Mutating a nanobody against a STAS/SEC14 domain-containing protein

The target is a STAS/SEC14 domain-containing protein from Candidatus Zambryskibacteria, or possibly one domain of it.

Target sequence: MTEGETDLRVNVGADDVVNVTIGGDLIMENLSQFTEWTENLKKTIKETFLKKNKKVLVLADISGLRKYDSEVMVQLATTMRENEPYVFRNATYGGSQYVKMAEDVVAALSGRNNLKSFKTREEALNWLTEESS

Starting nanobody: QVQLVESGGGLVRTGGSLRLSCAASGSVANILLVKWYRQAPGLQREWIATILRNDRAAYASSVEGRFTGSRENEETVYLYLNNLEPEDTAVYYCEVLIYSTARVYWGQGTQVTVSS

This is the structural model for those sequences.
Amino acid sequence: MTEGETDLRVNVGADDVVNVTIGGDLIMENLSQFTEWTENLKKTIKETFLKKNKKVLVLADISGLRKYDSEVMVQLATTMRENEPYVFRNATYGGSQYVKMAEDVVAALSGRNNLKSFKTREEALNWLTEESS
Amino acid sequence: QVQLVESGGGLVRTGGSLRLSCAASGSVANILLVKWYRQAPGLQREWIATILRNDRAAYASSVEGRFTGSRENEETVYLYLNNLEPEDTAVYYCEVLIYSTARVYWGQGTQVTVSS
Repeated sequence: MTEGETDLRVNVGADDVVNVTIGGDLIMENLSQFTEWTENLKKTIKETFLKKNKKVLVLADISGLRKYDSEVMVQLATTMRENEPYVFRNATYGGSQYVKMAEDVVAALSGRNNLKSFKTREEALNWLTEESS
Repeated sequence: QVQLVESGGGLVRTGGSLRLSCAASGSVANILLVKWYRQAPGLQREWIATILRNDRAAYASSVEGRFTGSRENEETVYLYLNNLEPEDTAVYYCEVLIYSTARVYWGQGTQVTVSS
């Protein structure tokens, strides 16, 4: 991944888990792109909720995230607050120590207690799909 | 209303040290994150440090090992500048993310001048 490049993806798997990729450099210079992407993410989550009439599970790959500006963290926290009615759990995986600093900020600003980070995709998915969930 | 005050700049000789402070004031000001930047005349603004509420910090390679961020309390963060060189001469800015407002604020800057 080249410097300044973003990697922002969302897709719904056959298991109805919303798979999210947040990677690259998330900086003020591409905040409008990121904001537009979060609108698409919100739409996808809401549509998945309505299709199943069940709060959705979100699995986010942050292994490729390198840089993040404060305004990006604020936008993500806002998105998570607005998604609250539709999301049961959020799990992230693969983040570096520096990237996990962003998660702490996002969790604090969003007020969510259903966001956890894991080292691996398998651990994240196992937590998302626990029977008590 | 949140007000942001940077201080601690000044004139120092090569090899000297300074302590910059970034203080947020207001009835419920809580710094969740502070970023330090600097800008020398004619150059682009450079990120140099990020310090979180929970003691986590990250530094640009240009200052790592010489600059150290620390937290005084919920409203004040310090940046210790050690082993200063003339190339560190710049206006230093703090940018803070305040938990209670969920907003980003910038200070007006504090001048650091390092002489030979």

Every structure and binding outcome here comes from prediction, and nothing has been measured.

The first candidate adds L52I+R56W to the starting nanobody, our initial baseline. Both positions are in CDR2, where L52 rests against the target's M101 and R56 forms a salt bridge with its D104. Compared with the baseline, the variant's predicted binding is far worse. No reliable pose emerges. Tryptophan cannot replace arginine's positive charge, so losing the salt bridge is a plausible cause, though L52I may contribute.

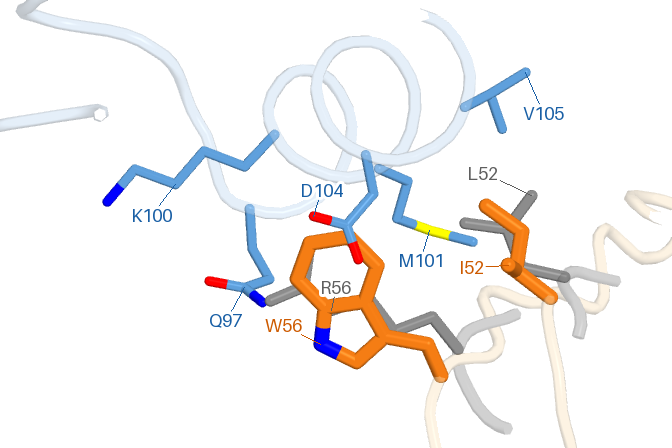
L52I+R56W near target residues M101 and D104, with old side chains in gray, new ones in orange and the target's in blue. Throughout, dashed lines are the polar contacts of just the one model drawn; the text counts only contacts that most of the models share.

Next comes Y99L in CDR3, where the tyrosine only grazes the target's A108 and L109. With this mutation, binding is likely to be better. The leucine settles against both residues, suggesting that it fits this nonpolar stretch of helix more easily than a ring with a polar tip. Y99L joins the baseline.

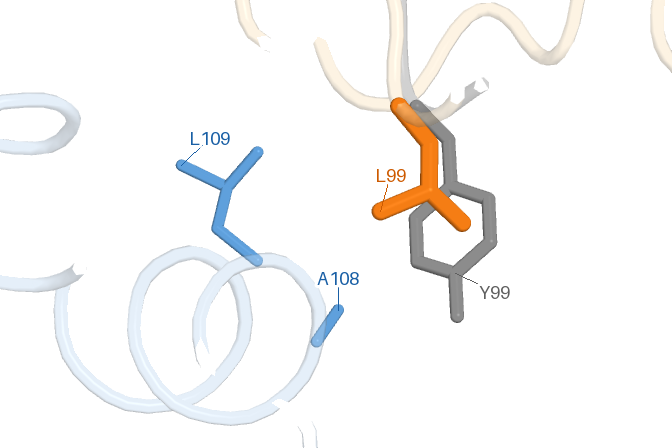
Y99L beside the target's A108 and L109.

A58V+L97F enlarges a CDR2 alanine that touches the target's M101 and a CDR3 leucine that touches its V74. Following these mutations, the nanobody is predicted to bind far more weakly. Its placement on the target becomes uncertain. Either larger side chain could crowd the interface, and the pair does not reveal which.

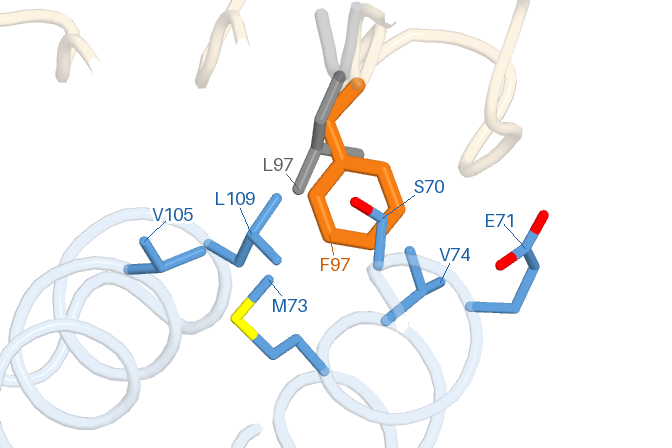
L97F among the target's M73, V74, V105 and L109.

In CDR1, L32P replaces a leucine that lies against the target's V105, A108 and L109. Set against the baseline, its computed binding is much worse. The model finds no convincing complex. Proline probably gives up leucine's reach across this hydrophobic patch, and its constrained backbone may also distort the loop.

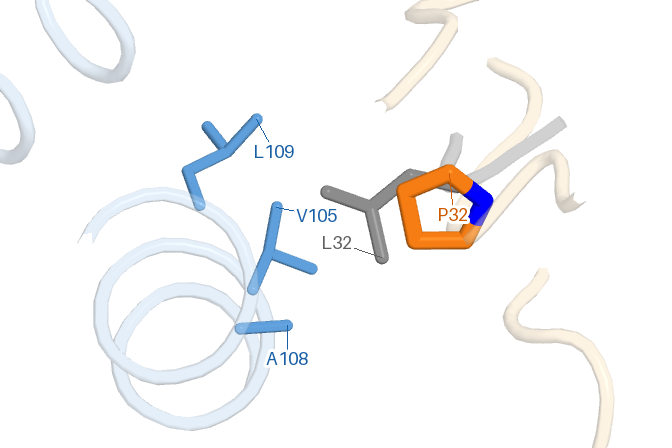
L32P facing the target's V105, A108 and L109.

K35M+L99M changes the CDR1 lysine that hydrogen bonds to the backbone of the target's Y68, along with the CDR3 leucine on its A108 and L109. If both are made, binding is likely to be poorer. M35 touches Y68 without the hydrogen bond, and M99 keeps only A108, although the binder's L97 picks up L109. Either loss could account for the decline.

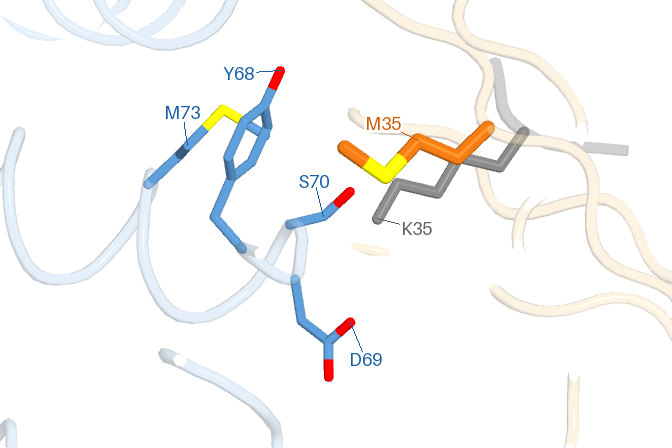
K35M near the target's Y68, D69 and S70.

L32F puts an aromatic ring in place of the CDR1 leucine spanning the target's V105, A108 and L109. After this change, the nanobody is expected to bind more weakly. F32 holds V105 and A108 but loses L109, which the binder's L97 now touches. Since both side chains are hydrophobic, leucine's advantage seems to be its shape.

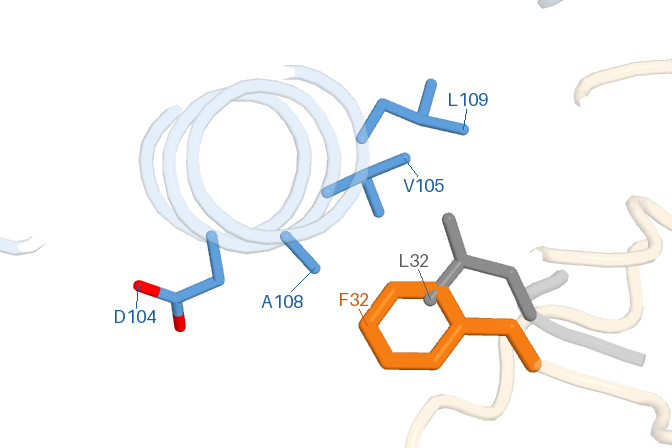
L32F alongside the target's V105, A108 and L109.

L99V shortens the CDR3 side chain that meets the target's A108 and L109. In the modelled comparison with the baseline, binding is worse. Valine only brushes L109. Taken with the tyrosine and methionine contacts, this suggests that leucine has the length and branching to cover both residues.

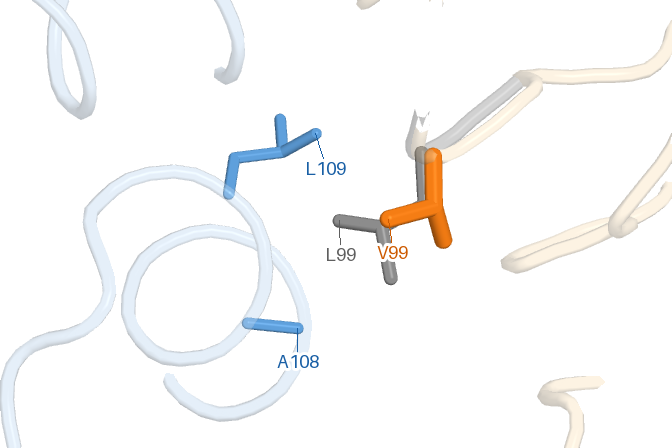
L99V next to the target's A108 and L109.

L52K+L97F replaces two leucines, one in CDR2 on the target's M101 and one in CDR3 on its V74. With these in place, binding is likely to be far poorer. There is no dependable pose to inspect. L97F has now appeared in two such candidates, which makes it suspect, but putting a charged lysine against methionine could be costly by itself.

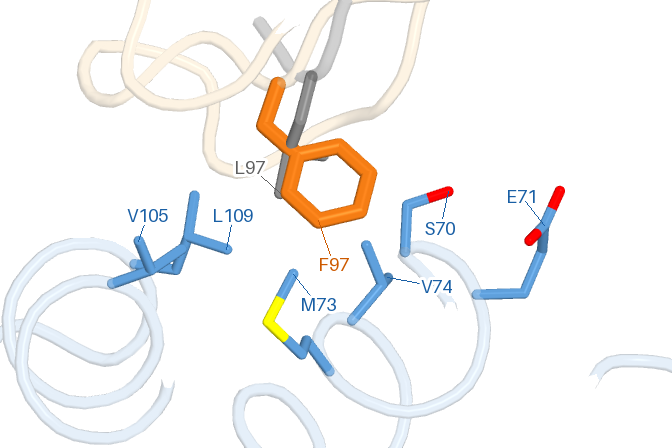
L97F with the target's M73, V74 and L109 nearby.

K35H swaps in histidine for the CDR1 lysine that bonds to the backbone of the target's Y68. Following K35H, the nanobody is predicted to bind much more weakly. The histidine hydrogen bonds to the target's S70 instead. It is shorter and usually uncharged, so it probably cannot reach Y68 as lysine does, and the new bond appears to be a poor substitute.

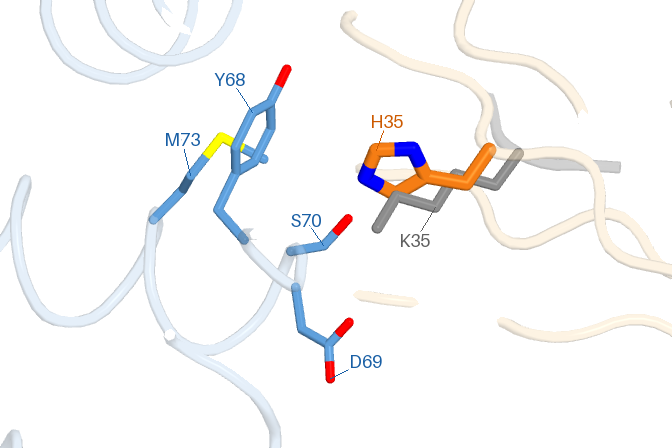
K35H close to the target's Y68 and S70.

L33M+A57T alters a CDR1 leucine resting on the target's V105 and a CDR2 alanine that just skims its M101. Weighed against the baseline, this candidate's predicted binding is better. M33 keeps V105 and adds the target's S70, while T57 stays marginal. The longer, flexible methionine may fill the space more fully, but neither mutation is tested alone. Both enter the baseline.

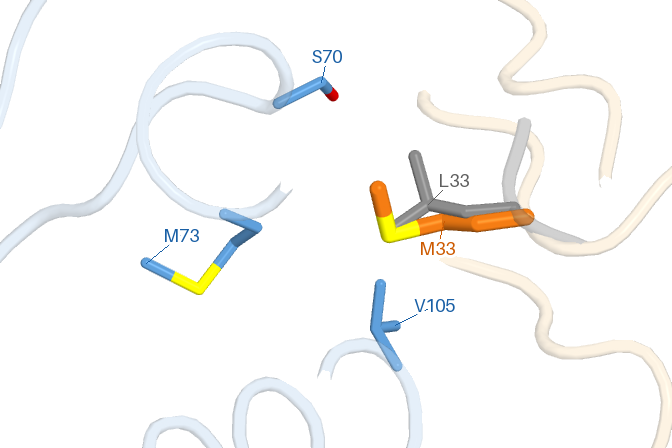
L33M amid the target's S70, M73 and V105.

A58N+V104I changes the CDR2 alanine now nestled against the target's Y98 and M101, and a CDR3 valine on its S70 and E71. If this pair is introduced, binding is likely to be comparable. The binder's I104 gains the target's V74, while N58 loses Y98. A gain and a loss may be cancelling, and the baseline stays as it is.

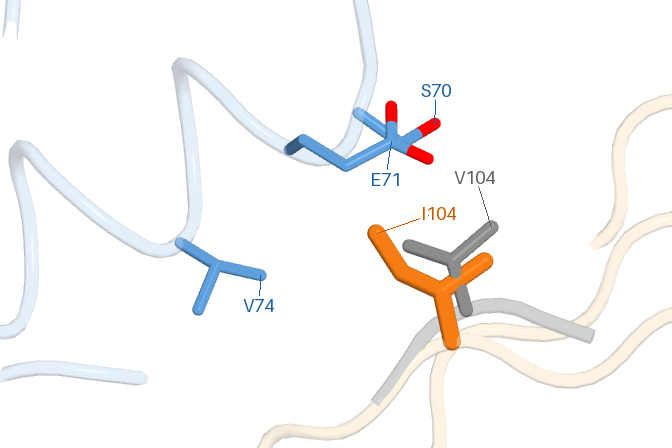
V104I by the target's S70, E71 and V74.

L52Y brings a larger, aromatic side chain to the CDR2 position that sits on the target's M101. With tyrosine there, the nanobody is expected to bind more weakly. Y52 reaches the target's Y98, M101 and V105, and the binder's M33 and L97 gain contacts too. However, its T50 and A58 come away from M101, and its N54 loses a hydrogen bond to the target's D104. The ring seems to make room at its neighbors' expense.

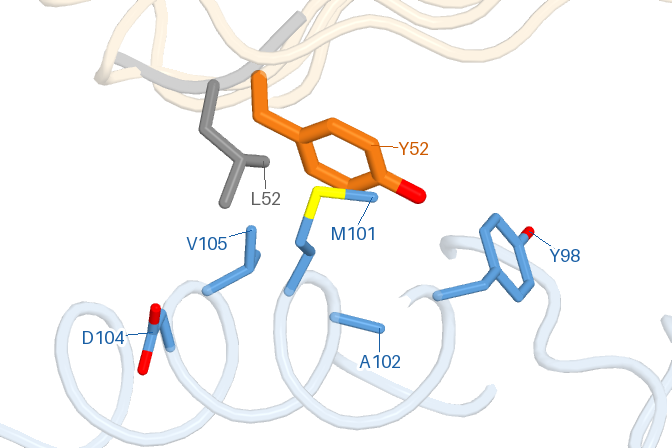
L52Y among the target's Y98, M101, D104 and V105.

K35Y+A102Y replaces the CDR1 lysine bonded to the target's Y68 and a CDR3 alanine that hardly reaches its V74 and L109. Relative to the baseline, computed binding is far worse. The complex cannot be placed with confidence. Losing lysine's bond would fit the earlier results at position 35, though added bulk at position 102 could also interfere.

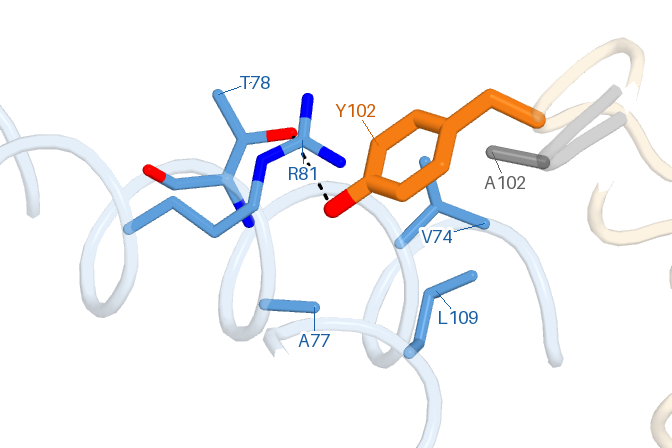
A102Y near the target's V74, T78, R81 and L109.

K35R+T57L changes that same Y68-bonded lysine, plus the CDR2 threonine at the fringe of the target's M101. With both mutations, binding is likely to be similar. R35 preserves the backbone bond and adds others to the target's S70 and Y98, while L57 remains peripheral. Meanwhile the binder's M33 loses S70, and its N54 loses the bond to D104. A long, positive hydrogen bond donor appears to be what position 35 needs, but neither mutation is kept.

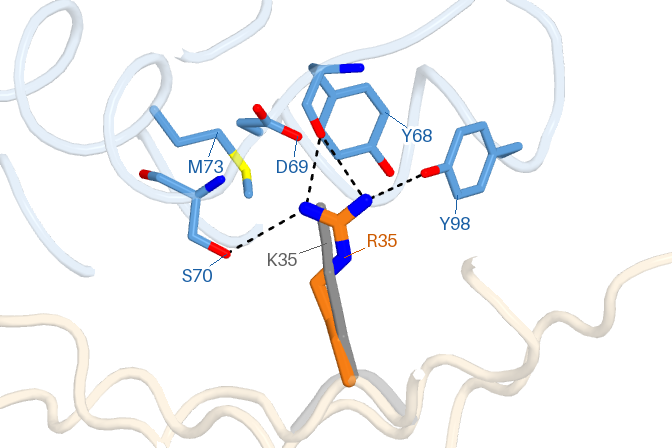
K35R with the target's Y68, S70 and Y98.

A58I enlarges the CDR2 alanine lying against the target's Y98 and M101. Following this mutation, the nanobody is modelled as binding more weakly. Isoleucine touches the same two residues, and the binder's M33 gains the target's M73, but N54 no longer bonds to the target's D104. The extra bulk may nudge CDR2 out of position. That bond is unlikely to be the whole story, since the previous candidate loses it at no net cost.

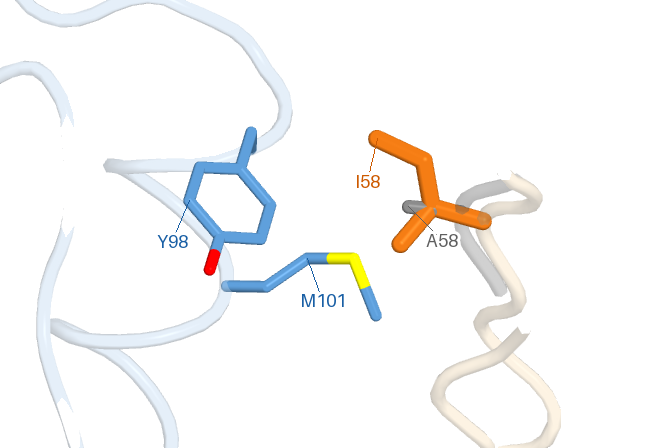
A58I beside the target's Y98 and M101.

L52E places a negative charge at the CDR2 leucine that contacts the target's M101. Judged against the baseline, predicted binding is much worse. The glutamate ends up near the target's D104, also negative, while the binder's N54 loses its bond there and A58 leaves M101. Repulsion probably compounds the loss of hydrophobic contact.

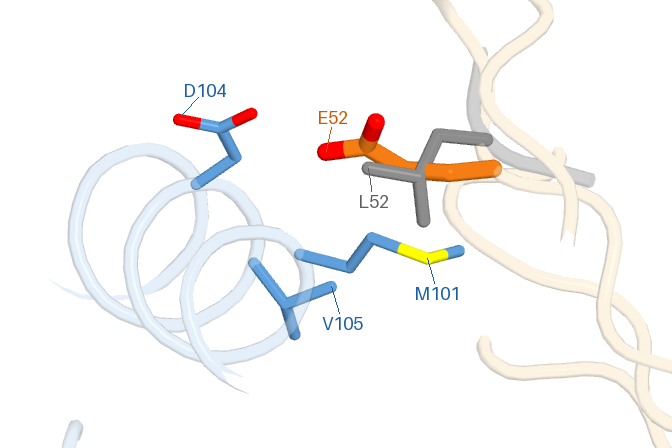
L52E facing the target's M101, D104 and V105.

V104I now appears alone, extending the CDR3 valine that rests on the target's S70 and E71. If only this mutation is made, binding is likely to be better. Isoleucine touches the same residues, so the contacts do not explain the gain. The result does suggest that A58N was offsetting a benefit in the earlier pair. V104I is added to the baseline.

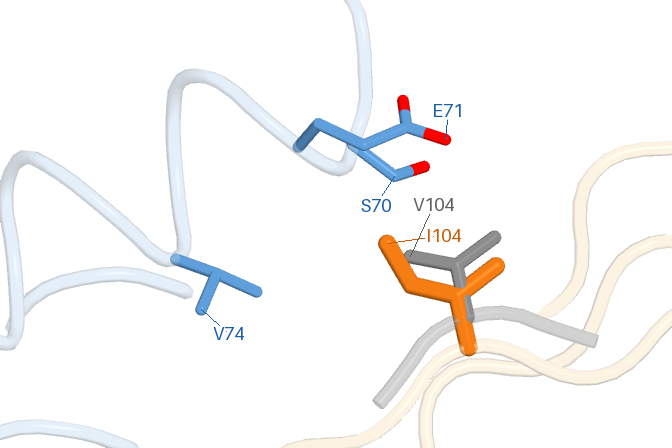
V104I alongside the target's S70, E71 and V74.

V28G removes a CDR1 side chain that makes no consistent contact with the target. After this mutation, the nanobody is predicted to bind about as strongly as before. Glycine makes no lasting contact either, as expected for a position outside the interface, and the baseline is unchanged.

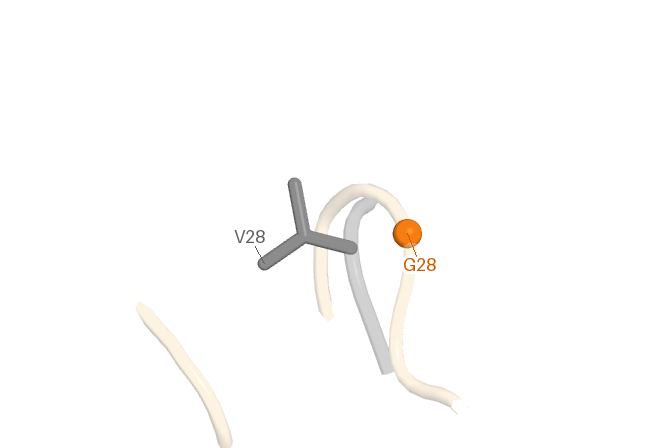
V28G, with no target residue near enough to be drawn.

The best design overall carries L33M+A57T+Y99L+V104I. It has a confidently modelled interface and is predicted to bind far better than the starting nanobody.

Final sequence: QVQLVESGGGLVRTGGSLRLSCAASGSVANILMVKWYRQAPGLQREWIATILRNDRTAYASSVEGRFTGSRENEETVYLYLNNLEPEDTAVYYCEVLILSTARIYWGQGTQVTVSS

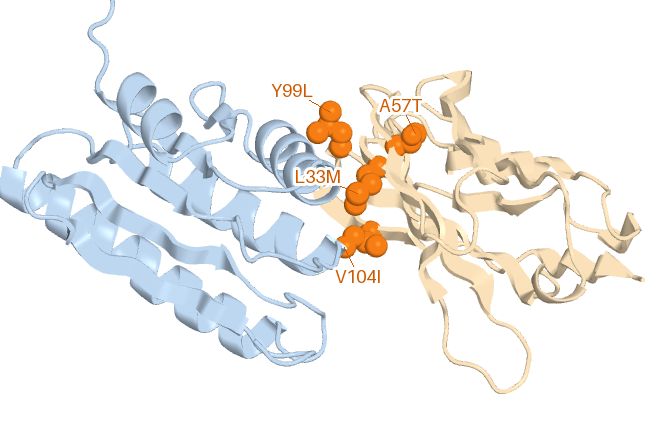
The final complex, with the target in pale blue, the binder in pale orange and the mutated side chains as orange spheres.

For this target, the predictions favor closely fitted, mostly aliphatic side chains along the helix bearing its M101, V105, A108 and L109. On the binder, that means leucines at 32 and 99 over A108 and L109, supported by L97, and a leucine at 52 on M101. A small alanine suits position 58, which shares M101 with the binder's T50 and the target's Y98 with the framework residue W47. Near the target's S70, isoleucine is preferred to valine at 104, and methionine at 33 is favored at least in combination with T57.

The favored designs also keep their polar anchors: lysine at 35, or perhaps arginine, to reach the backbone of the target's Y68, and N54 and R56 to pair with its D104. The predictions argue against giving up that backbone bond, putting an acid or tyrosine at 52, using proline or phenylalanine at 32, enlarging 58 or shortening 99. Phenylalanine at 97 and tryptophan at 56 look risky too, though both appear only in pairs. Extra contacts seem to be worth little here when they cost neighboring residues their own.